The target is a PqqD family protein from Alphaproteobacteria, a family best known for its part in making the cofactor PQQ. The binder is an antibody Fv, with a heavy chain (HC) and a light chain (LC), each numbered sequentially from its first residue. Residues without a chain label belong to the target.

Target sequence: MTAPSFAPDTRLTQTVGVVAAEMDGETVMMDIDKGVYFAITGTGSQIWAAMDSPATLEEIVAELRREFDTSDVEDLERTVAEFVDKLLSNGLVTAAN

Starting design: VH: DVQLQESGPSLVKPSQTLSLTCSVTGDSTNFGALSWIRKFPGNRLEYMGYVDSNDNTYYNPSLKSRISITRDTSKNQYYLDLNSVTTEDTATYYCANLSLEYWGQGTLVTVSA VL: DIVLTQSPATLSVTPGNSVSLSCRASQSISFYLHWYQQKSHESPRLLIKYADTLLSGIPSRFSGSGSGTDFTLSINSVETEDFGMYFCQQAYSSPPTFGGGTKLEIK

Backbone model:
């Protein structure tokens, strides 16, 4: 069973009911019921896309290492963790069981 | 802005079920999951569990046989039920988001015969 | 469960002086440590996430440091509104746990 704040072994997935579109390297997301828009670019788009299927923070970091030259694993993990917190706080991703 | 408000009885008798409601108002798009936390006399905090937007739950193993966390999306309300309470369950109960950044005001529940 | 031990239990300080509060974990929790402030009759307020990331709206006199098992919350030039309880919380493994708190009080 996963930890309630997103620990490294928590499986996370994109929230059902969020509509997303790719536009020139940006991911634009909308909660249609609330009329709220979010846009993310660069590595953030790739982090969000990695949770199309349930993924742990560790798996997301591993995927990013394959895509980018990352020499500082701790700094990468912290960067991903902080961004995932932002997605969680905005309801764009959620825990998966 | 998101606002959280706990409500429910302030006094519960031993062996009964403690039932609380968390009402979420404002911009609820910031909520992926709702957590319950309690603070005992003497300043000890205990994480109780959460329910997320897919109705997945997590319960602290210390409470797993007694706790239920549910939600009603049509009302933007979340519920805590704690069964078979004792005086050891006297605490201030808070609801909060999953990252524990936004907290309700807290409600004191006393368990007393 | 991961035990967080906060020290000292009470810290008396004259406003204007600086203080450091300690949180020690029973095992490594990497950087997964958060700090909260709770004043009398208020809800906990998240100050710092992930050991050192200051939340928006929190005064810059607050800072955090540490990794692994030893973490520090520092308050540079304590102000009268800073007195109250401070808690650390680990987000490394289930269940999340809190330290026992440090009371910051006027000397």
């Amino acid at each position: 069973m996963t930890a309630p704040s997103f620990a490294p072994d928590t499986r996370l997935t994109q929230t059902v009911g969020v509509v997303a579109a790719e536009m020139d390297g940006e991911t634009v997301m909308m909660d249609i019921d609330k009329g709220v828009y979010f846009a993310i670019t660069g590595t953030g788009s790739q982090i969000w896309a990695a949770m199309d299927s349930p993924a742990t923070l560790e798996e997301i970091v591993a995927e990013l290492r394959r895509e980018f030259d990352t020499s500082d694993v701790e700094d990468l993990e912290r960067t991903v963790a902080e961004f995932v917190d932002k997605l969680l706080s905005n309801g764009l991703v959620t825990a998966a069981n | 802005d998101v606002q959280l408000q706990e409500s429910g009885p302030s006094l519960v008798k031993p062996s009964q079920t403690l039932s609380l409601t968390c009402s979420v108002t404002g911009d609820s798009t910031n909520f992926g999951a709702l957590s319950w936390i309690r603070k005992f006399p003497g300043n000890r905090l205990e994480y109780m569990g959460y329910v997320d937007s897919n109705d997945n739950t997590y319960y602290n193993p210390s409470l797993k046989s007694r706790i239920s966390i549910t939600r009603d999306t049509s009302k933007n309300q979340y519920y805590l039920d704690l069964n078979s309470v004792t005086t050891e369950d006297t605490a201030t109960y808070y609801c909060a988001n999953l990252s524990l950044e936004y907290w309700g005001q807290g409600t004191l529940v006393t368990v007393s015969a | 469960d991961i035990v967080l031990t906060q020290s000292p239990a009470t810290l008396s300080v004259t406003p204007g002086n600086s203080v450091s509060l300690s949180c020690r974990a029973s095992q490594s929790i990497s950087f997964y440590l958060h700090w909260y402030q709770q004043k009398s009759h208020e809800s906990p307020r998240l100050l710092i996430k992930y050991a050192d990331t200051l939340l928006s709206g929190i005064p810059s006199r607050f800072s955090g440091s540490g990794s692994g098992t030893d973490f520090t919350l520092s308050i540079n030039s304590v102000e009268t509104e800073d007195f109250g309880m401070y808690f650390c919380q680990q987000a490394y493994s289930s269940p999340p746990t809190f330290g026992g708190g440090t009371k910051l009080e006027i000397k």

Nothing here was measured in a laboratory: the structures are computed models, and each effect was called from how a structure prediction model scored the interface.

In the starting model, LC covers a helical face. LC Phe31 packs on Glu77, Arg78 and Ala81, and LC Tyr32 packs on Pro8 and Leu57 while hydrogen-bonding Glu77. LC Tyr50 spans Ala81, Glu82 and Asp85, and its backbone bonds to Arg78. Two salt bridges flank it, LC Lys49 to Asp85 and LC Asp52 to Arg78. HC reaches the chain ends and a strand: HC Tyr58 meets Met1, HC Asn56 meets Ala95 and Asn97, HC Thr29 lies on Lys34 and Val36, and HC Leu98 touches Leu88.

## HC positions 58 and 98

Problem: HC Tyr58 packs on Met1 and HC Leu98 on Leu88. What does HC Tyr58Met + Leu98Lys do?

Solution: This variant is predicted to diminish binding by a large margin, so the starting design remains the current lead. Neither new side chain is placed with confidence. Lys98 puts a charge where a greasy residue met Leu88, which may contribute, but the pair cannot be split.

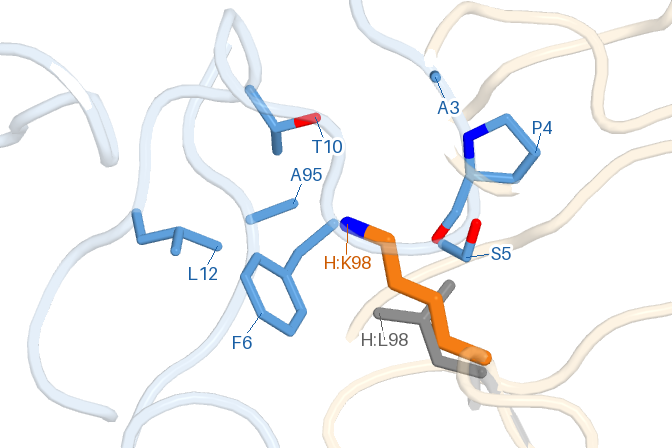
HC Leu98Lys laid onto the earlier pose, near Pro4, Ser5 and Phe6, with the old side chain gray, the new one orange and target residues blue. Here and below, any dashes link polar atoms that lie close in one sampled model; the description keeps to bonds found in a majority of the models.

## HC position 31 and LC position 50

Problem: HC Phe31 only grazes Ser89, while LC Tyr50 packs on Ala81, Glu82 and Asp85, hydrogen-bonds Asp85, and bonds to Arg78 through its backbone. What follows from HC Phe31Met + LC Tyr50Arg?

Solution: The variant is far less likely to bind, by the model, and the current lead stands. Both new residues lack a reliable placement. Losing the aromatic ring of LC Tyr50 is a plausible cause, though HC Phe31Met came with it.

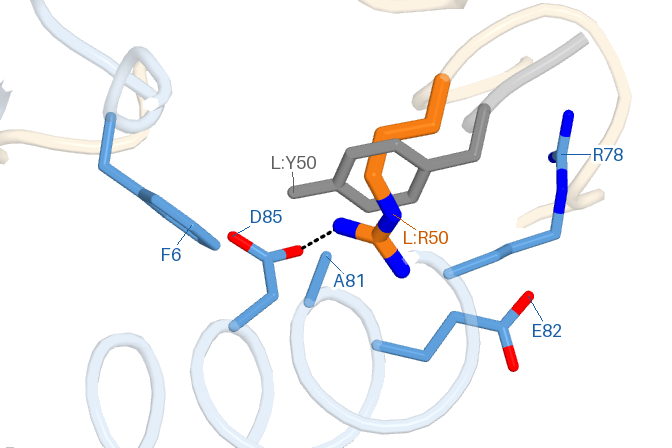
LC Tyr50Arg beside Arg78, Ala81, Glu82 and Asp85.

## HC positions 28 and 98

Problem: HC Ser28 makes slight contact with Lys34, and HC Leu98 packs on Leu88. Does HC Ser28Leu + Leu98Gly matter?

Solution: The predicted effect is close to nil, and the current lead is kept. Leu28 still only brushes Lys34, and Gly98 lightly meets Pro4 and Ser5. LC Ser67 gains a hydrogen bond to Glu74, which may offset the lost packing on Leu88.

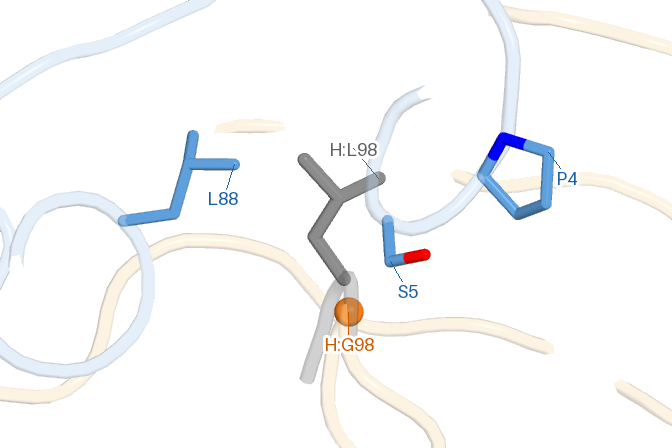
HC Leu98Gly near Pro4, Ser5 and Leu88.

## LC position 32

Problem: LC Tyr32 packs on Pro8 and Leu57 and hydrogen-bonds Glu77. LC Tyr32Phe keeps the ring but removes the hydroxyl. How much does that hydroxyl count?

Solution: Very little, by the calculation: predicted binding is about level, and the current lead does not change. Phe32 still packs on Pro8 and Leu57 without the bond to Glu77, so the aromatic ring probably does most of the work.

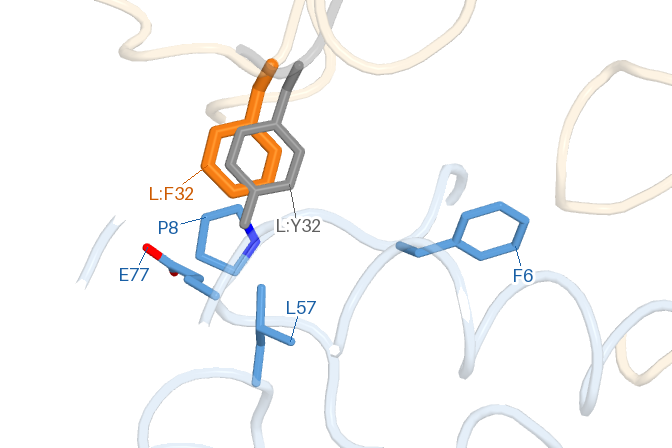
LC Tyr32Phe near Pro8, Leu57 and Glu77.

## HC positions 28 and 101

Problem: HC Ser28 has a glancing contact with Lys34, and HC Glu101 has no lasting contact with the target. What does HC Ser28Asn + Glu101Trp change?

Solution: The variant is expected to hurt binding, so the current lead holds. The model is unsure where either new side chain goes. The old residues did little at the interface, so the contacts do not explain the drop.

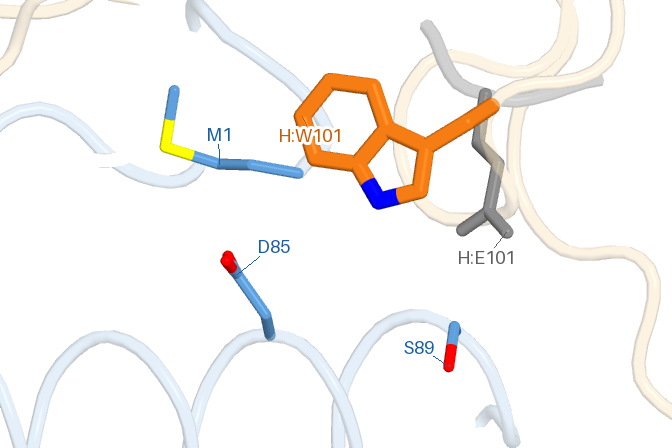
HC Glu101Trp, with Met1, Asp85 and Ser89 drawn.

## HC positions 29 and 98

Problem: HC Thr29 packs on Lys34 and Val36, and HC Leu98 on Leu88. What does HC Thr29Leu + Leu98Ile do?

Solution: This variant is favored by the calculation and becomes the current lead. Leu29 now packs on Phe38, and Ile98 touches Phe6 as well as Leu88. HC Tyr50 gains packing on Ser5 and a hydrogen bond to its backbone, while HC Tyr58 reaches Ala3. Extra greasy contact may help, but neither change is isolated.

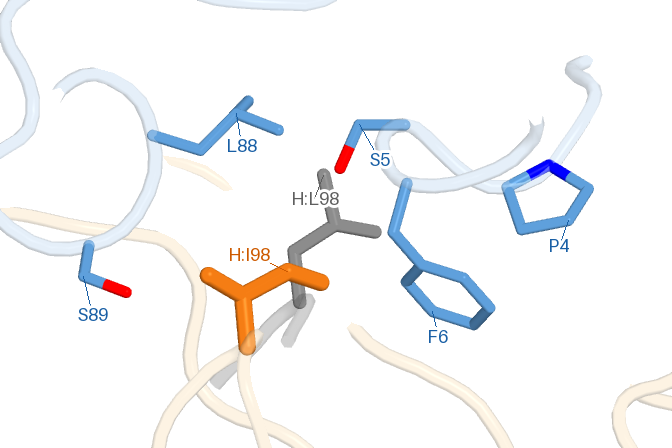
HC Leu98Ile near Phe6 and Leu88.

## LC position 92

Problem: LC Tyr92 packs on Pro8. What happens with LC Tyr92His, a smaller and more polar ring?

Solution: The change is predicted to boost binding, and the variant is the new current lead. Yet His92 only skims Ala7 and Pro8. LC Ser67 gains a hydrogen bond to Glu74, while HC Asn54 loses one to Thr94. These contacts do not clearly explain the gain.

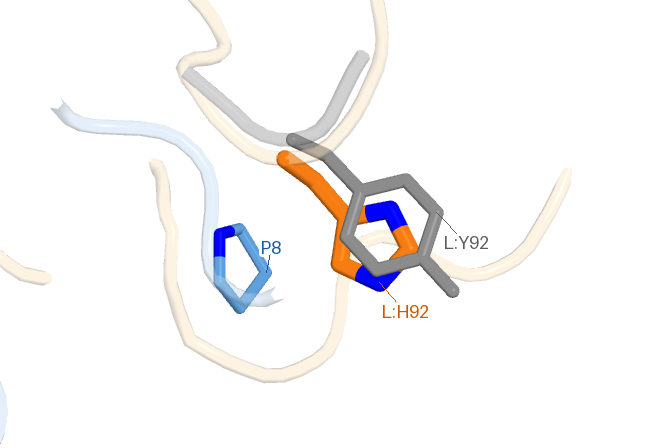
LC Tyr92His beside Pro8.

## HC positions 52 and 98

Problem: HC Asp52 lightly touches Thr94 and Ala95, and HC Ile98 packs on Phe6 and Leu88. What does HC Asp52Asn + Ile98Gly do?

Solution: The predicted effect is strongly negative, and the current lead stays. Asn52 keeps the same light touch, but Gly98 merely grazes Ala3 and Pro4. The whole pose shifts, and HC Tyr50 and Tyr58 lose contacts with Ser5 and Ala3. Missing greasy bulk at position 98 may be the cause here, although Gly98 was tolerated in the starting design.

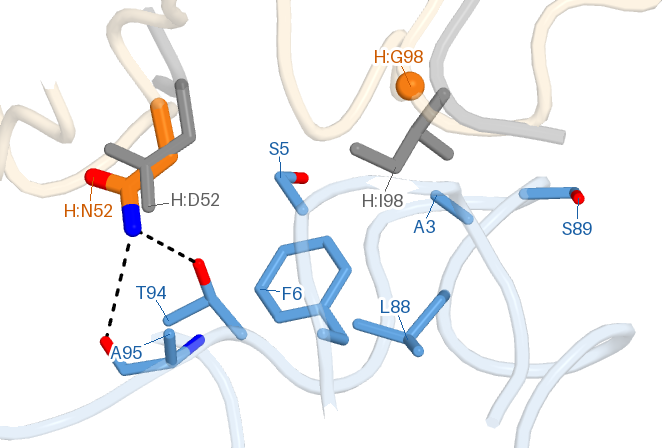
HC Ile98Gly and Asp52Asn, with Phe6, Leu88, Thr94 and Ala95 drawn.

## HC position 53

Problem: HC Ser53 barely meets Thr15. Does HC Ser53Lys, which adds a long positive side chain, improve matters?

Solution: It is predicted to diminish binding, and the current lead is retained. Lys53 does form a salt bridge with Asp31. Elsewhere, HC Tyr47 and Ile98 lose Phe6, and HC Tyr50 loses its bond to the Ser5 backbone. The new charge pair probably does not repay those losses.

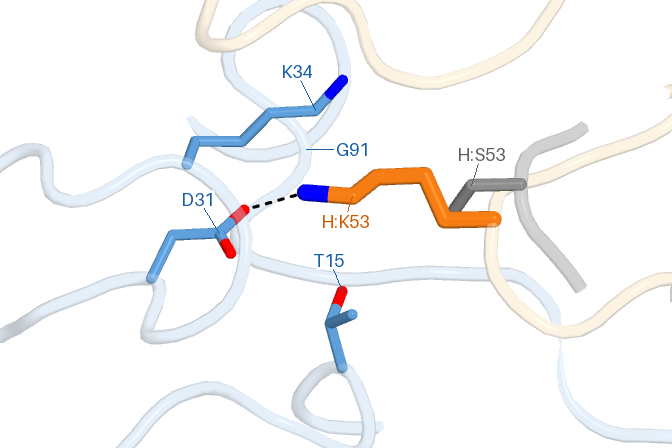
HC Ser53Lys near Thr15, Asp31 and Lys34.

## HC position 58 and LC position 94

Problem: HC Tyr58 now packs on Thr2, Ala3 and Pro4, and LC Ser94 just touches Pro4. What does HC Tyr58Arg + LC Ser94Arg bring?

Solution: The variant is strongly disfavored by the calculation, leaving the current lead in place. LC Arg94 gains much: a salt bridge with Asp9, hydrogen bonds to Thr10 and the Met1 backbone, and packing on Met1, Thr2 and Ala7. But the pose shifts, HC Arg58 packs only on Met1, and HC Tyr50 loses Pro4 and its bond to Ser5. Losing the aromatic ring at HC 58 may outweigh the new polar contacts.

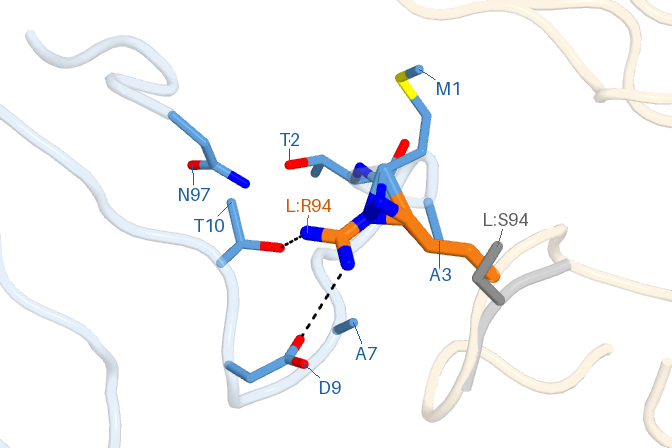
LC Ser94Arg near Met1, Thr2, Ala7, Asp9 and Thr10.

## LC positions 91 and 94

Problem: LC Ala91 packs on Phe6, and LC Ser94 has faint contact with Pro4. What does LC Ala91Gln + Ser94Val do?

Solution: The model expects this variant to hurt binding badly, and the current lead remains. Gln91 keeps Phe6 and adds a hydrogen bond to its backbone, while Val94 packs on Pro4. LC Ser67 loses its bond to Glu74. These contacts do not account for so large a drop.

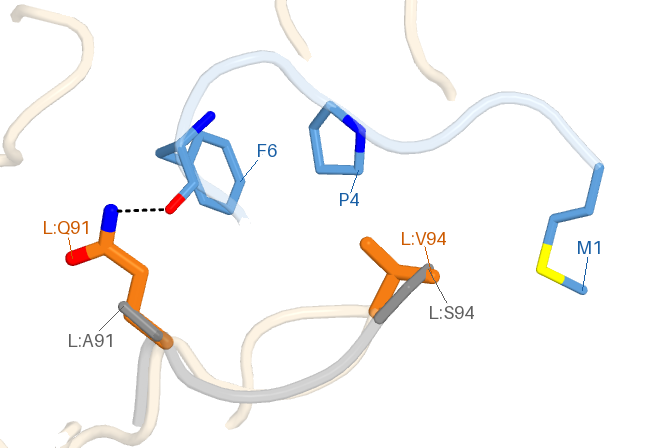
LC Ala91Gln and Ser94Val near Pro4 and Phe6.

## LC position 32, ring removed

Problem: In the current lead, LC Tyr32 packs on Pro8, Leu57 and Ala81 and hydrogen-bonds Glu77. What if LC Tyr32Gly takes away the whole side chain?

Solution: Binding is far less likely, by the model, so the current lead is unchanged. Gly32 has no dependable position. With Phe32 roughly neutral earlier, the missing ring is the likelier cause than the missing hydroxyl.

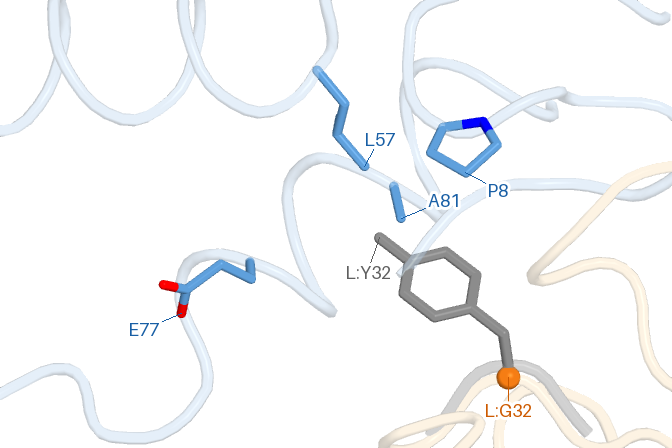
LC Tyr32Gly near Pro8, Leu57, Glu77 and Ala81.

## HC position 99 and LC position 50

Problem: HC Ser99 hydrogen-bonds Ser89. LC Tyr50 packs on Arg78, Ala81, Glu82 and Asp85, with a backbone bond to Arg78. What does HC Ser99Ala + LC Tyr50Thr do?

Solution: A large loss of binding is predicted, and the current lead survives. Neither replacement is confidently positioned. Thr50 has no aromatic ring to cover the helix, and Ala99 has no hydroxyl; either could contribute.

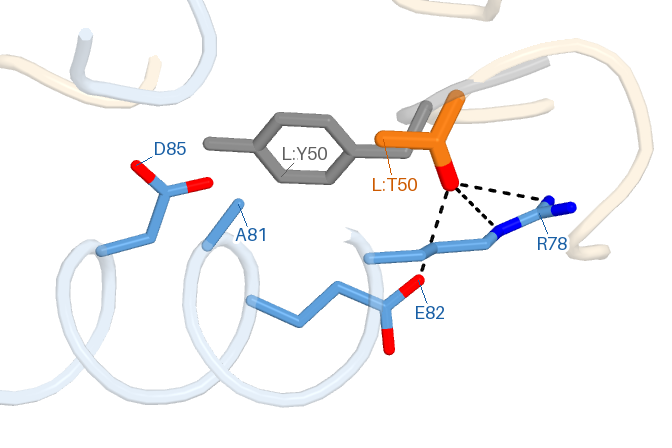
LC Tyr50Thr beside Arg78, Ala81, Glu82 and Asp85.

## HC positions 50 and 58

Problem: HC Tyr50 packs on Pro4, Ser5 and Phe6 and hydrogen-bonds the Ser5 backbone. HC Tyr58 packs on Thr2, Ala3 and Pro4. What does HC Tyr50Phe + Tyr58Val do?

Solution: The predicted effect is negative, and heavily so; the current lead stays put. Neither Phe50 nor Val58 holds a steady target contact. New hydrogen bonds from HC Asp52 and Asn54 do not appear to compensate. Loss of polar reach at 50 and of the ring at 58 may both matter.

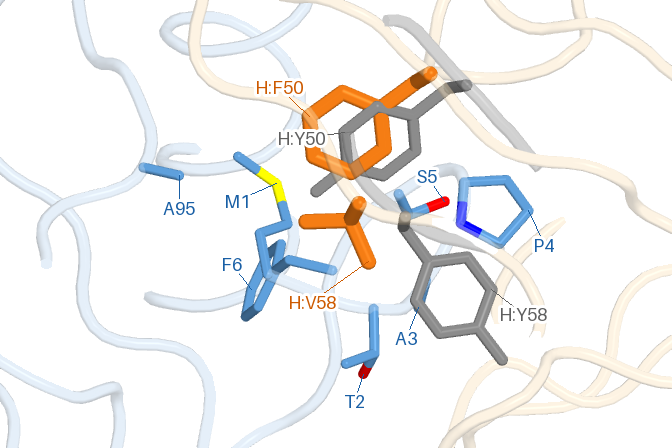
HC Tyr50Phe and Tyr58Val near Thr2, Ala3, Pro4, Ser5 and Phe6.

## HC position 29 and LC position 52

Problem: HC Leu29 packs on Val36, and LC Asp52 forms a salt bridge with Arg78. What does HC Leu29Gly + LC Asp52Glu do?

Solution: The variant is more likely to bind, by the model, and becomes the current lead. Gly29 only brushes Lys34 and Val36. Glu52 keeps the salt bridge and also packs on Arg78, so its longer acidic side chain may help, though the pair is not separated.

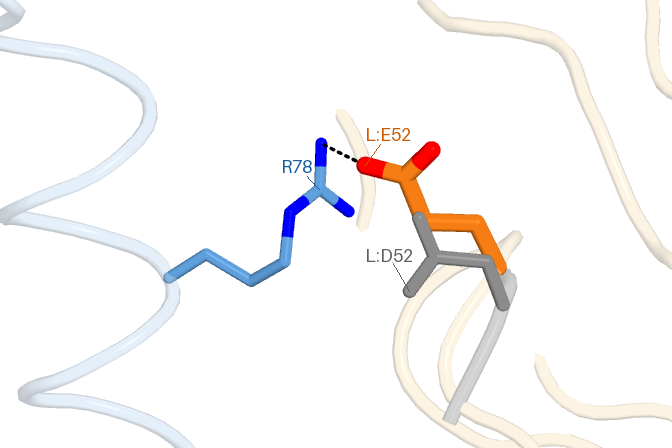
LC Asp52Glu beside Arg78.

## HC positions 31 and 32

Problem: HC Phe31 slightly touches Lys34 and Ser89, and the HC Gly32 backbone bonds to that of Ser89. What does HC Phe31Tyr + Gly32Tyr do?

Solution: Predicted binding hardly moves, and the current lead is kept. Tyr31 packs on Thr15, Val18, Asp31 and Gly91, with hydrogen bonds to Asp31 and the Gly91 backbone. Tyr32 has no stable contact, and HC Asn30 leaves Phe38. Gains and losses may roughly cancel.

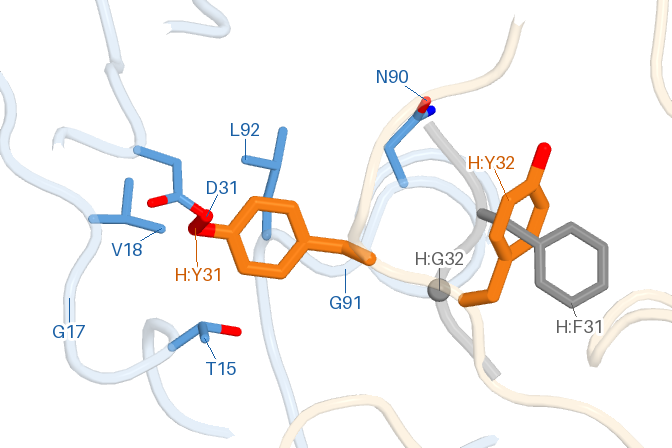
HC Phe31Tyr and Gly32Tyr, the old binder laid onto the new pose, near Thr15, Val18, Asp31 and Gly91.

## HC position 29 and LC position 31

Problem: HC Gly29 grazes Lys34 and Val36, while LC Phe31 packs on Glu74, Glu77, Arg78 and Ala81. What does HC Gly29Arg + LC Phe31Asn do?

Solution: The calculation disfavors it strongly, and the current lead stands. Neither new side chain settles into a trusted position. Swapping an aromatic ring for a small polar group at LC 31 is a plausible cause, but Arg29 near Lys34 could also hurt.

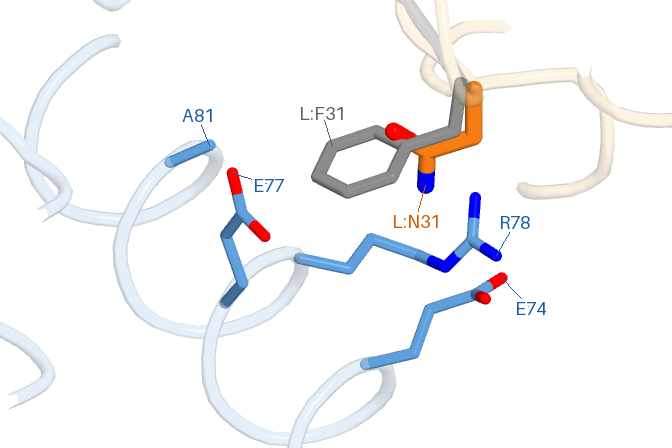
LC Phe31Asn laid onto the earlier pose, near Glu74, Glu77, Arg78 and Ala81.

## The final design and its lessons

The overall best is the current lead after HC Leu29Gly + LC Asp52Glu. Compared with the start, it carries HC Thr29Gly, HC Leu98Ile, LC Tyr92His and LC Asp52Glu, and its predicted advantage is large.

Final design: VH: DVQLQESGPSLVKPSQTLSLTCSVTGDSGNFGALSWIRKFPGNRLEYMGYVDSNDNTYYNPSLKSRISITRDTSKNQYYLDLNSVTTEDTATYYCANISLEYWGQGTLVTVSA VL: DIVLTQSPATLSVTPGNSVSLSCRASQSISFYLHWYQQKSHESPRLLIKYAETLLSGIPSRFSGSGSGTDFTLSINSVETEDFGMYFCQQAHSSPPTFGGGTKLEIK

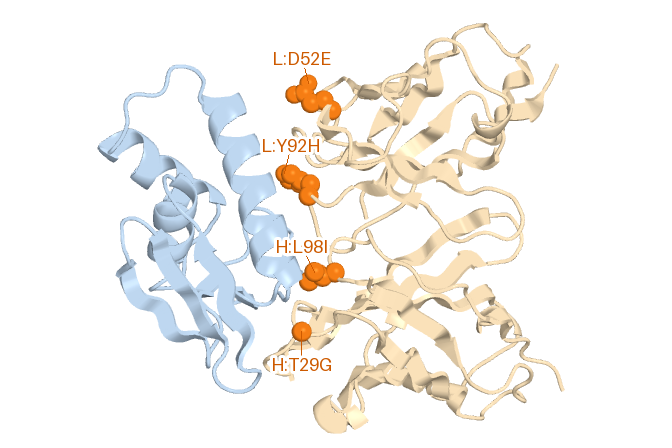
The whole final complex, target pale blue and binder pale orange, with the side chains that differ from the start as orange spheres.

On the helical face, the predictions favor aromatic side chains at LC 31, 32 and 50. The case is clearest at LC 32, where Phe is tolerated and Gly is not; at 31 and 50, every replacement came with another change. Beside them, an acid at LC 52 suits Arg78, and LC Lys49 pairs with Asp85.

Along the target's first residues, the predictions favor keeping Tyr at HC 50 and 58, which together cover Thr2 through Phe6, though neither was tested alone. Ile at HC 98 adds contact with Phe6. Gly there was neutral in one setting and accompanied a large loss in another, so its value seems to depend on context. HC Ser99 bonds to Ser89 and is best left alone until tested singly.

LC 92 favors His over Tyr, for reasons the contacts do not show. HC 29 tolerates Leu or Gly, so its side chain seems to matter less.

What the predictions advise against is trading rings for small or charged groups at the core, and adding charge for its own sake. Lys at HC 53 and Arg at LC 94 both gained salt bridges in variants that were predicted to bind less well. A new contact is worth having only if the rest of the interface stays in place.